The surface this nanobody covers runs along a helix, around the loop that follows it, onto a strand and across to the target's C-terminal tail. The target is the UPF0102 protein VR77_00070 from Bacteroidota.

Target sequence: MAQHNDLGKQGEEKALTFLEEQGYQIVIANWQEHKFEIDIIAIDNNEIVFVEVKTRATDFFGSPEEAVTIPKQQHLIEGANYYLEQNEIDLNARFDVIAIVMSEKNIVINHIKDAFSAF

Starting nanobody: EVQLVESGGGVVQPGGSLRLSCAASGFRNDANVMYWYRQAAGIERELIASISFFGKAYYVKSVKGRFTISRDNSENTMYLQMNSLRAEDTGLYYCAKFRYLRGPGFLPPASEMDYWGQGTLVTVSS

Modelled complex:
């Protein structure tokens, strides 16, 4: 029995559709190798973009950057580095966060480009 | 504040060896490729070696087989073991990093690098 009402899976599906509508080329979703996992890998204007999708059922105040902890950022950066090496990618890497609030009233998507850096 | 600090330079005879170090500090995550460049008198800085976070190394032809690059990610330190040194190896040796995460195939000219150390002098003379 598949659960399409899984909040996290629904959020990731919305994020993919959103990025495609913005003209991104989706490379892969739910990439996993070794200890690493990345929600979405896409290409935008000659940058390779590693996207973390965060989905909530209630509105939050504050920056999505603040919701991605430093250890999580470090883990995402290590995974991106592994991906770049294994696939011989020669593009600048960018890290984005897509925050999605899926309330009973509406769905709000907040796309934060360059949400954090490798430094 | 990010910093790169080279050490280990000195005066050595031809055929000798030196081990250079580059200590990186102030970086939140040191997953980027690290680079060694050198500058002989009257010449632009040139890339000589690089190493990825996972240990994949690149060397220019003039140092391949004589130099070994390595890194210790737990100490954010890169090393360059230089063996069989020649007079043409004389120069200032710089470590460098780029501001964006790139794969190990990114081998830029010095003009594109963002962060530099102060350099450590290597003199090979008899």
């Amino acid at each position: 029995m598949a659960q399409h009402n899984d909040l996290g899976k629904q959020g990731e599906e919305k994020a993919l559709t959103f990025l495609e509508e913005q003209g991104y080329q989706i490379v892969i979703a739910n990439w996993q190798e070794h200890k690493f996992e990345i929600d979405i890998i896409a290409i935008d204007n000659n940058e390779i973009v590693f996207v973390e999708v965060k989905t909530r059922a209630t509105d939050f105040f504050g920056s999505p950057e603040e919701a991605v902890t430093i250890p999580k950022q470090q883990h995402l950066i290590e995974g991106a580095n592994y991906y770049l090496e294994q696939n011989e990618i020669d593009l600048n890497a960018r890290f984005d966060v897509i925050a999605i609030v899926m309330s009973e009233k509406n769905i709000v998507i907040n796309h934060i480009k360059d949400a954090f850096s490798a430094f | 504040e990010v910093q790169l600090v080279e050490s280990g330079g000195g005066v050595v005879q031809p055929g000798g060896s030196l081990r250079l170090s580059c200590a990186a500090s102030g970086f939140r995550n040191d997953a980027n490729v690290m680079y060694w460049y050198r500058q002989a008198a009257g010449i632009e800085r040139e890339l000589i070696a690089s190493i990825s976070f996972f240990g994949k190394a690149y060397y220019v032809k003039s140092v391949k087989g004589r130099f070994t690059i390595s890194r210790d990610n737990s100490e954010n330190t890169m090393y360059l073991q230089m063996n069989s040194l020649r007079a043409e190896d004389t120069g200032l040796y710089y470590c460098a990093k780029f501001r964006y995460l790139r794969g190990p195939g990114f081998l830029p000219p010095a003009s594109e690098m963002d962060y530099w150390g102060q350099g450590t002098l290597v003199t090979v003379s008899s």

Every structure and binding change here is computed, and none is measured. Numbering is sequential along each chain and follows no antibody scheme. Replacements are always in the binder, and each mutant is compared with the baseline, the best design so far.

Q: In which direction does F54W move predicted binding?

A: Downward. In CDR2, F54 rests against N81, Y82 and E85 of the target helix. With tryptophan the model finds no reliable placement for the binder, perhaps because the double ring is too bulky here.

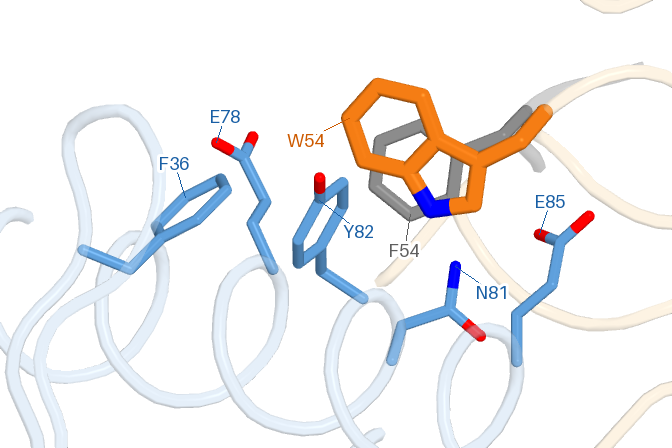
F54W beside target N81, Y82 and E85, with the old side chain gray, the new one orange and target residues blue. The close-ups each come from a single predicted structure, whose polar contacts are dashed; a bond that most other predictions lack is treated as absent in the text.

Q: Is the N32G mutant predicted to bind less well than the baseline?

A: No, better. This CDR1 position grazes target A118 and F119 as asparagine and target N81 as glycine, while binder R28 loses contact with target F119. These contacts do not explain the gain, though glycine may let the loop relax. N32G joins the baseline.

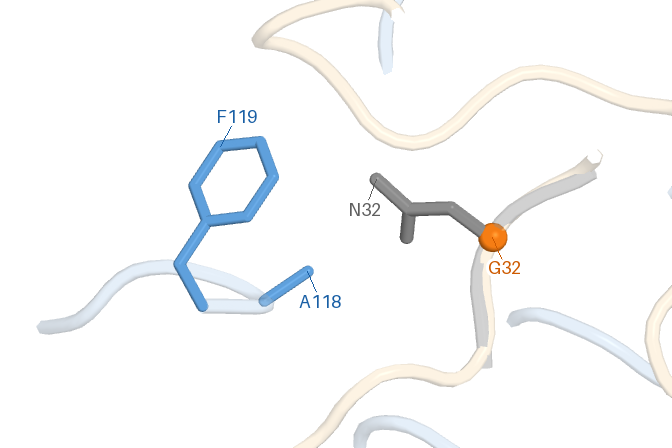
N32G with target A118 and F119.

Q: What happens to modelled binding if we go with F98P?

A: It gets much weaker. F98 in CDR3 only brushes target N92 and F119, yet the mutant has no dependable pose. Proline restricts the backbone and removes its amide hydrogen, so it may distort the loop.

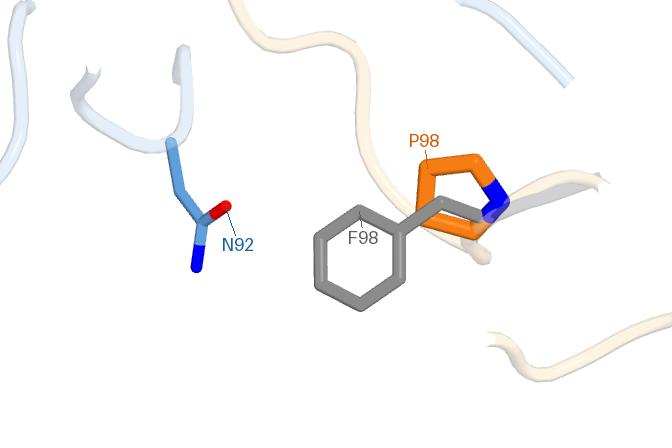
F98P with target N92.

Q: Is F54Y a predicted gain in affinity?

A: Yes, a large one. The ring keeps target Y82 and E85 but leaves N81. Binder R28 gains a backbone hydrogen bond to target Q74 and regains target F119, while binder A31 loses its bond to target N81. A hydroxyl plausibly suits this polar stretch of helix, although it shows no hydrogen bond of its own. F54Y is carried forward.

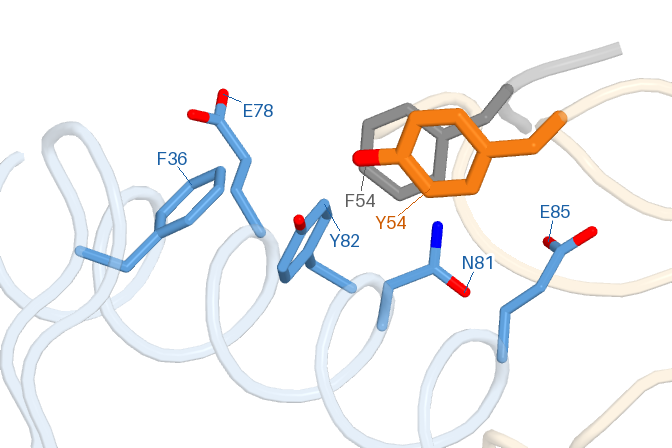
F54Y with target N81, Y82 and E85.

Q: Which way does computed binding go with Y100I?

A: Sharply down. Both side chains lie against target N92 from CDR3, but neighbouring binder L101 loses target F119. Isoleucine, branched close to the backbone, may support the loop less well than a flat aromatic ring.

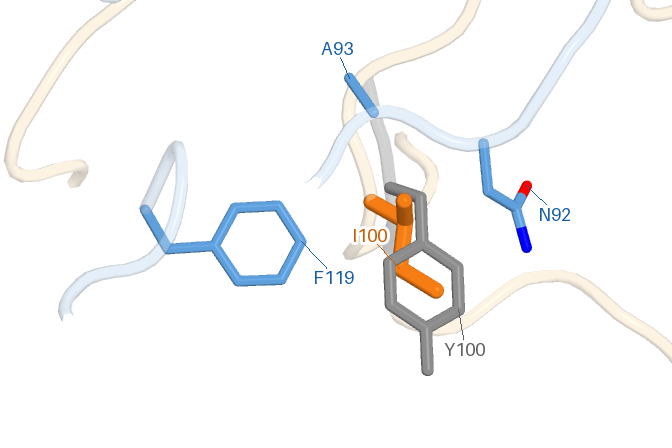
Y100I with target N92, A93 and F119.

Q: Does the L101F mutant bind less well than the baseline in the model?

A: Yes, far less well. L101 in CDR3 nestles among target A80, N81, L84, A93 and F119, and its backbone hydrogen-bonds to that of A93. Phenylalanine yields no trustworthy pose. It is hydrophobic too, so the likely trouble is fitting a larger, rigid ring between helix and strand.

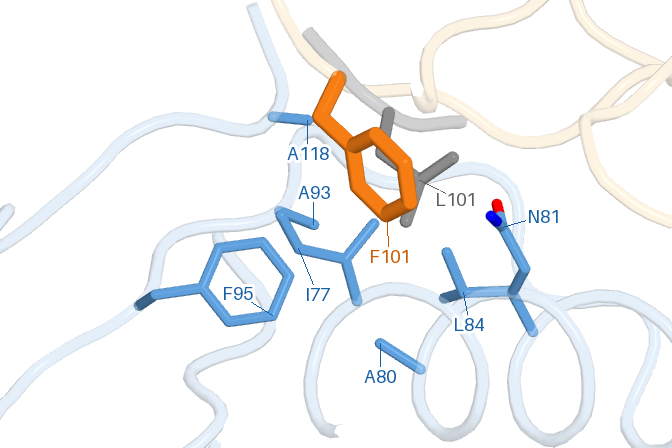
L101F with target A80, N81, L84, A93 and F95.

Q: What does P104V do to predicted binding?

A: It weakens it greatly. P104 in CDR3 leans on target E85, and with valine the binder cannot be placed with confidence. Proline's constrained backbone may hold the turn that presents this loop.

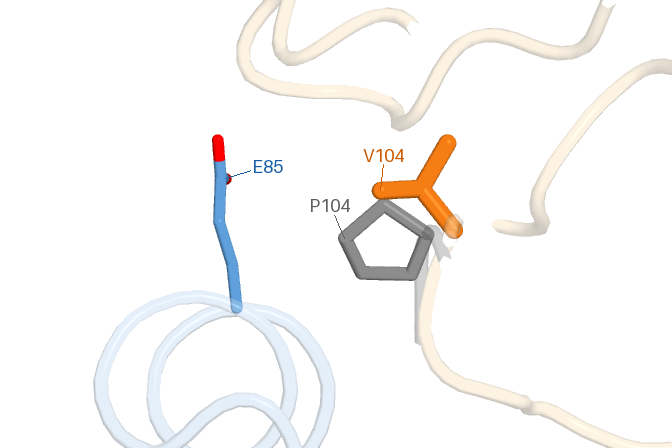
P104V with target E85.

Q: Does D30S/F53Y bring a gain in computed affinity?

A: Yes, it improves. Position 30 in CDR1 has no lasting target contact before or after, and position 53 in CDR2 only skims target N81 and E85 with either ring. Binder K97 newly meets target F119. The effect may be indirect, and neither replacement can be credited alone. Both enter the baseline.

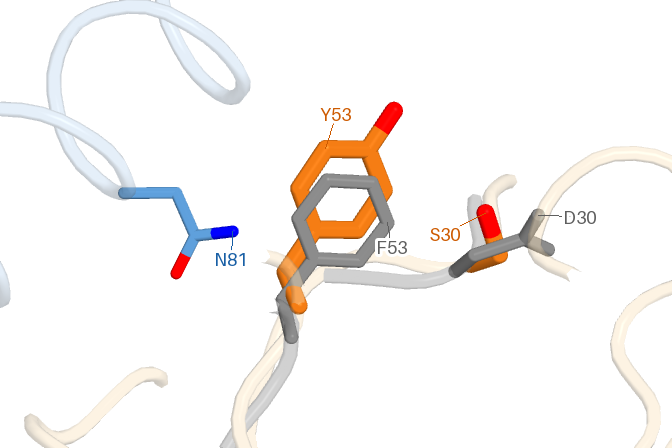
D30S/F53Y with target N81.

Q: In which direction does Y54F shift modelled binding?

A: Downward. Phenylalanine keeps target Y82 and trades target E85 for F36 and N81, while binder N29 loses its hydrogen bond to target Q74. The reversal supports a preference for the hydroxyl in this newer background too.

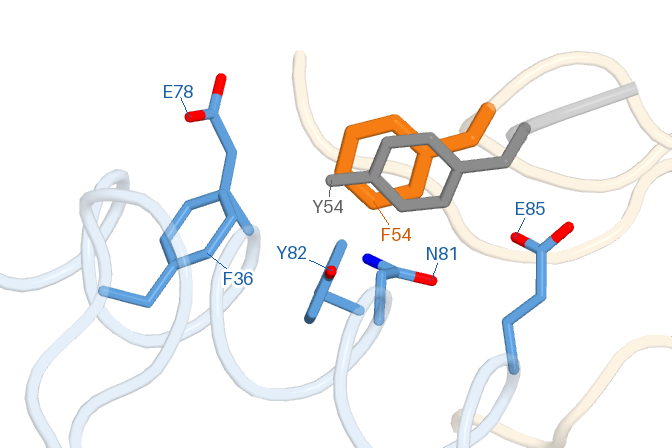
Y54F with target F36, N81, Y82 and E85.

Q: Is the R102E mutant expected to bind less well than the baseline?

A: Yes, much less well. R102 in CDR3 forms a salt bridge with target D90 and hydrogen-bonds to target N92 and the backbone of D90 and L91. Glutamate has only glancing contact with target L84, L91 and N92. It cannot donate those bonds, and D90 probably repels it. A new backbone bond from binder G103 to target I89 does not compensate.

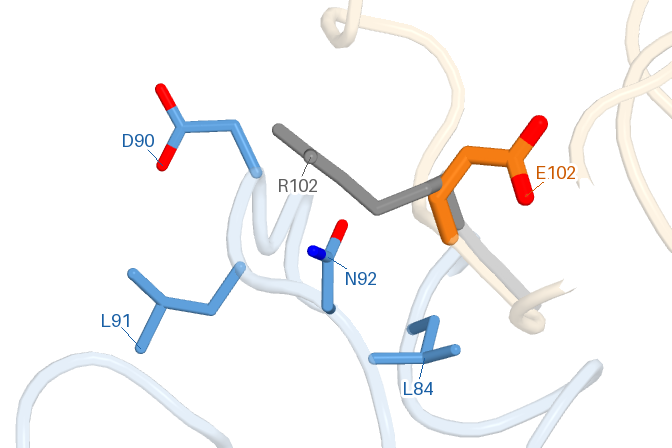
R102E with target L84, D90, L91 and N92.

Q: What happens to computed binding with R102D?

A: It gets far weaker. Aspartate loses arginine's whole network and scarcely reaches target N81 and L84. Acids of either length fare poorly, suggesting that this target loop wants a positive hydrogen-bond donor.

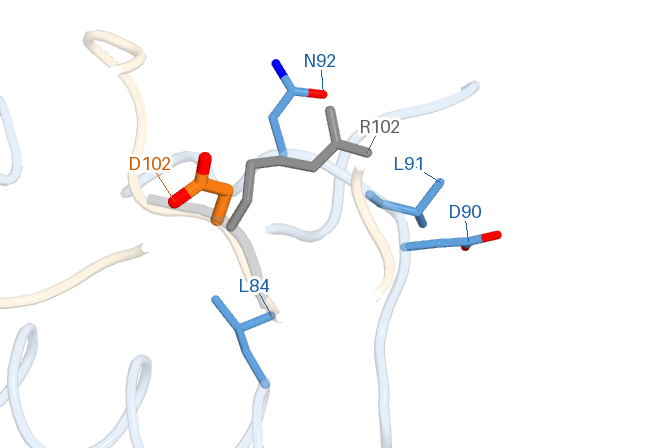
R102D with target L84, D90, L91 and N92.

Q: Is Y53F/L101P a gain in modelled affinity?

A: No, a large loss. The binder shifts, with F53 now against target I43 and P101 making a backbone bond to target A29. Leucine's contacts between helix and strand disappear, as do binder R28's with target S117 and A118. Proline is the likelier cause, given the sensitivity of position 101, but this pair does not isolate it.

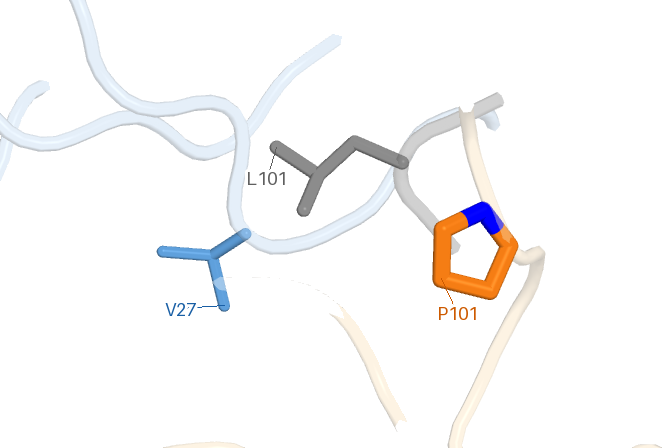
L101P near target V27, with the old binder laid onto the new pose.

Q: Which way, if any, does F106N move predicted binding?

A: Neither; it stays about the same. Both residues at this CDR3 position merely graze target D90, so the ring appears dispensable. Elsewhere, gains such as binder G103's backbone bond to target I89 may offset losses such as binder N29's bond to target Q74. The baseline keeps F106.

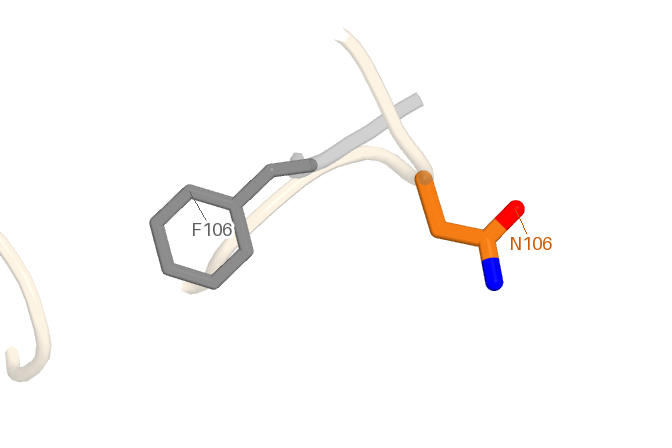
F106N, with the old binder laid onto the new pose and no target residue near enough to draw.

Q: Is the Y100T mutant predicted to bind less well than the baseline?

A: Yes, less well. Threonine keeps the contact with target N92 and even adds a hydrogen bond to it. That bond may be why it costs less than isoleucine, but neither seems to replace the aromatic ring.

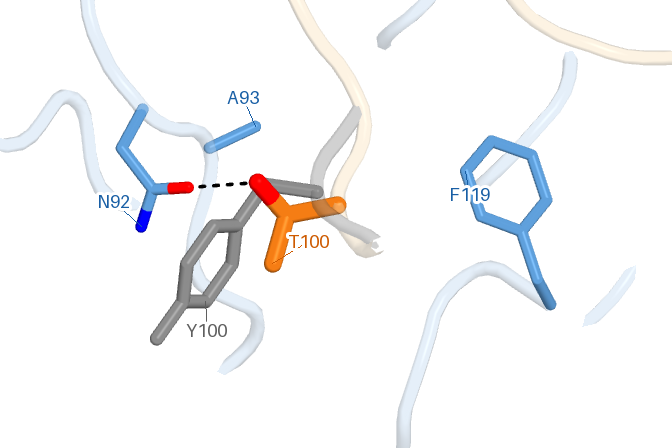
Y100T with target N92, A93 and F119.

Q: What becomes of modelled binding with R28T?

A: It falls steeply. R28 in CDR1 spans helix and tail, lying against target Q73, I77, A118 and F119 and hydrogen-bonding to Q73 and the S117 backbone. Threonine seems too short for this and only brushes the area. Binder N29 takes over target I77 and S117 but gives up its bonds to target Q74 and A118.

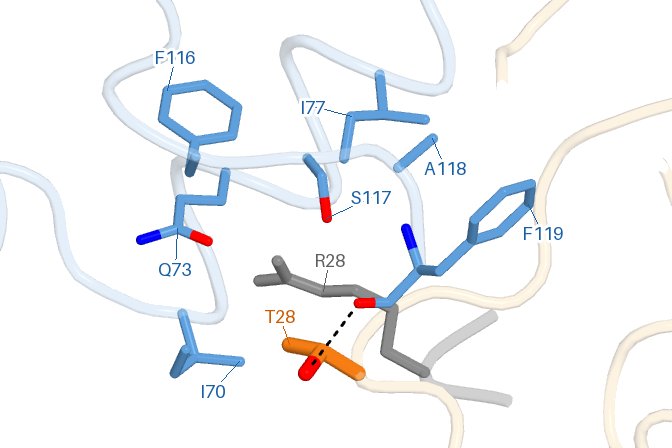
R28T with target Q73, I77, S117, A118 and F119.

Q: Does Y54E raise predicted affinity?

A: No, it reduces it. Glutamate makes a backbone hydrogen bond to target E85 and a hydrogen bond to target Q86. However, it loses the ring's contact with target Y82 and puts negative charge beside E85, costs that probably outweigh the new bonds.

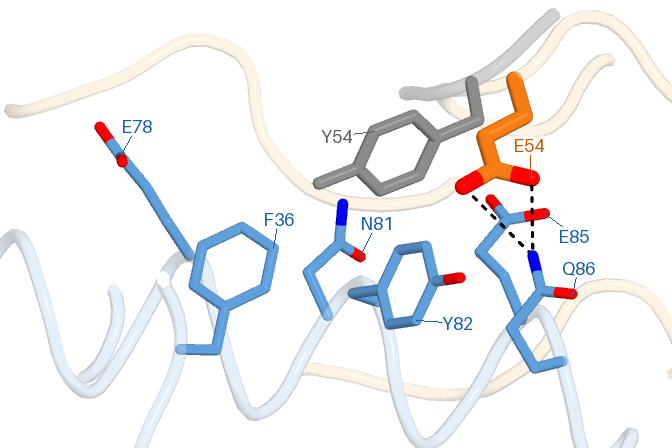
Y54E with target Y82, E85 and Q86.

Q: In which direction does Y53T/Y100S take computed binding?

A: Far downward. T53 comes into closer contact with target N81 and hydrogen-bonds to it. S100 bonds to target N92 but loses tyrosine's packing, and binder L101 loses its packing against target A80 and A93. This agrees with the other replacements at position 100, though T53 may share the blame.

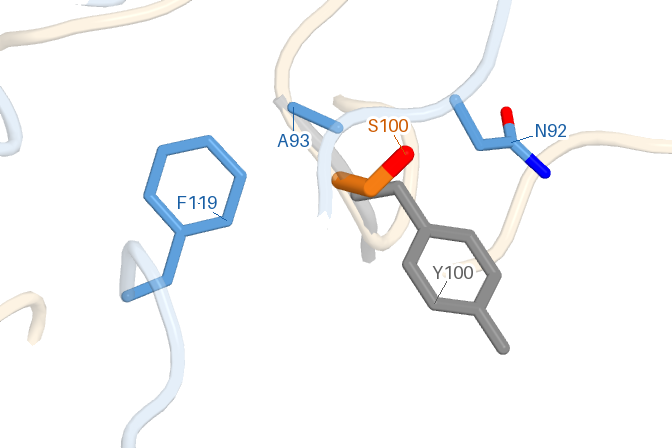
Y100S with target N92, A93 and F119.

Q: Does the R28H/Y53L mutant bind less well than the baseline in the model?

A: Yes, less well. Histidine retains arginine's contacts with target Q73, I77, S117, A118 and F119, and L53 settles against target N81. Binder N29 loses its bond to target Q74, but F106N loses that too without harm. The contacts leave the decline unexplained, and either replacement could cause it.

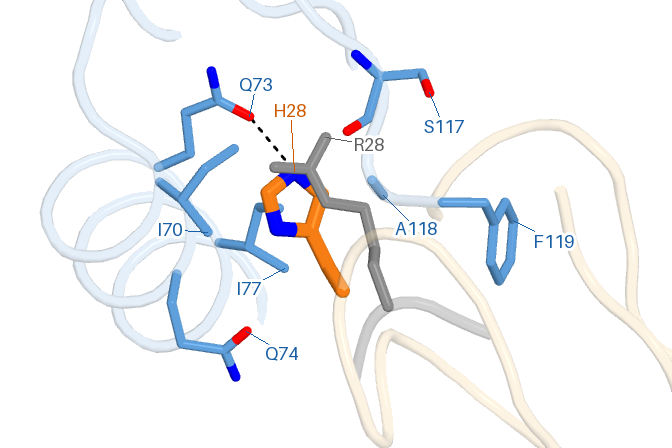
R28H with target Q73, I77, S117, A118 and F119.

The best design overall carries D30S/N32G/F53Y/F54Y and is predicted to bind far better than the starting nanobody, with a confidently modelled interface.

Final sequence: EVQLVESGGGVVQPGGSLRLSCAASGFRNSAGVMYWYRQAAGIERELIASISYYGKAYYVKSVKGRFTISRDNSENTMYLQMNSLRAEDTGLYYCAKFRYLRGPGFLPPASEMDYWGQGTLVTVSS

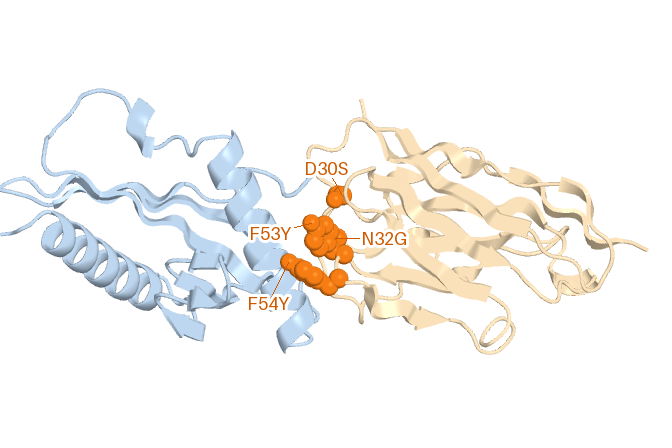
The final complex, with the target pale blue, the binder pale orange and the side chains that differ from the start as orange spheres.

So what does this target want? In the binder's CDR3, the predictions favor leucine at 101 between the target's helix and strand, arginine at 102 against the loop around target D90, tyrosine at 100 and proline at 104. In CDR2 they favor tyrosine at 54, against target Y82 and E85, over phenylalanine, tryptophan or glutamate. In CDR1 they favor a side chain at 28 that reaches both helix and tail, as arginine does. Positions with little direct contact matter too: glycine at 32 is favored, as is serine at 30 together with tyrosine at 53, while 106 tolerates asparagine.

The predictions argue against acids at binder positions 54 and 102, which face acidic target residues, and against extra bulk such as tryptophan at 54 or phenylalanine at 101. They also disfavor proline at 98, and giving up the ring at 54 or 100 even when a new hydrogen bond comes in exchange.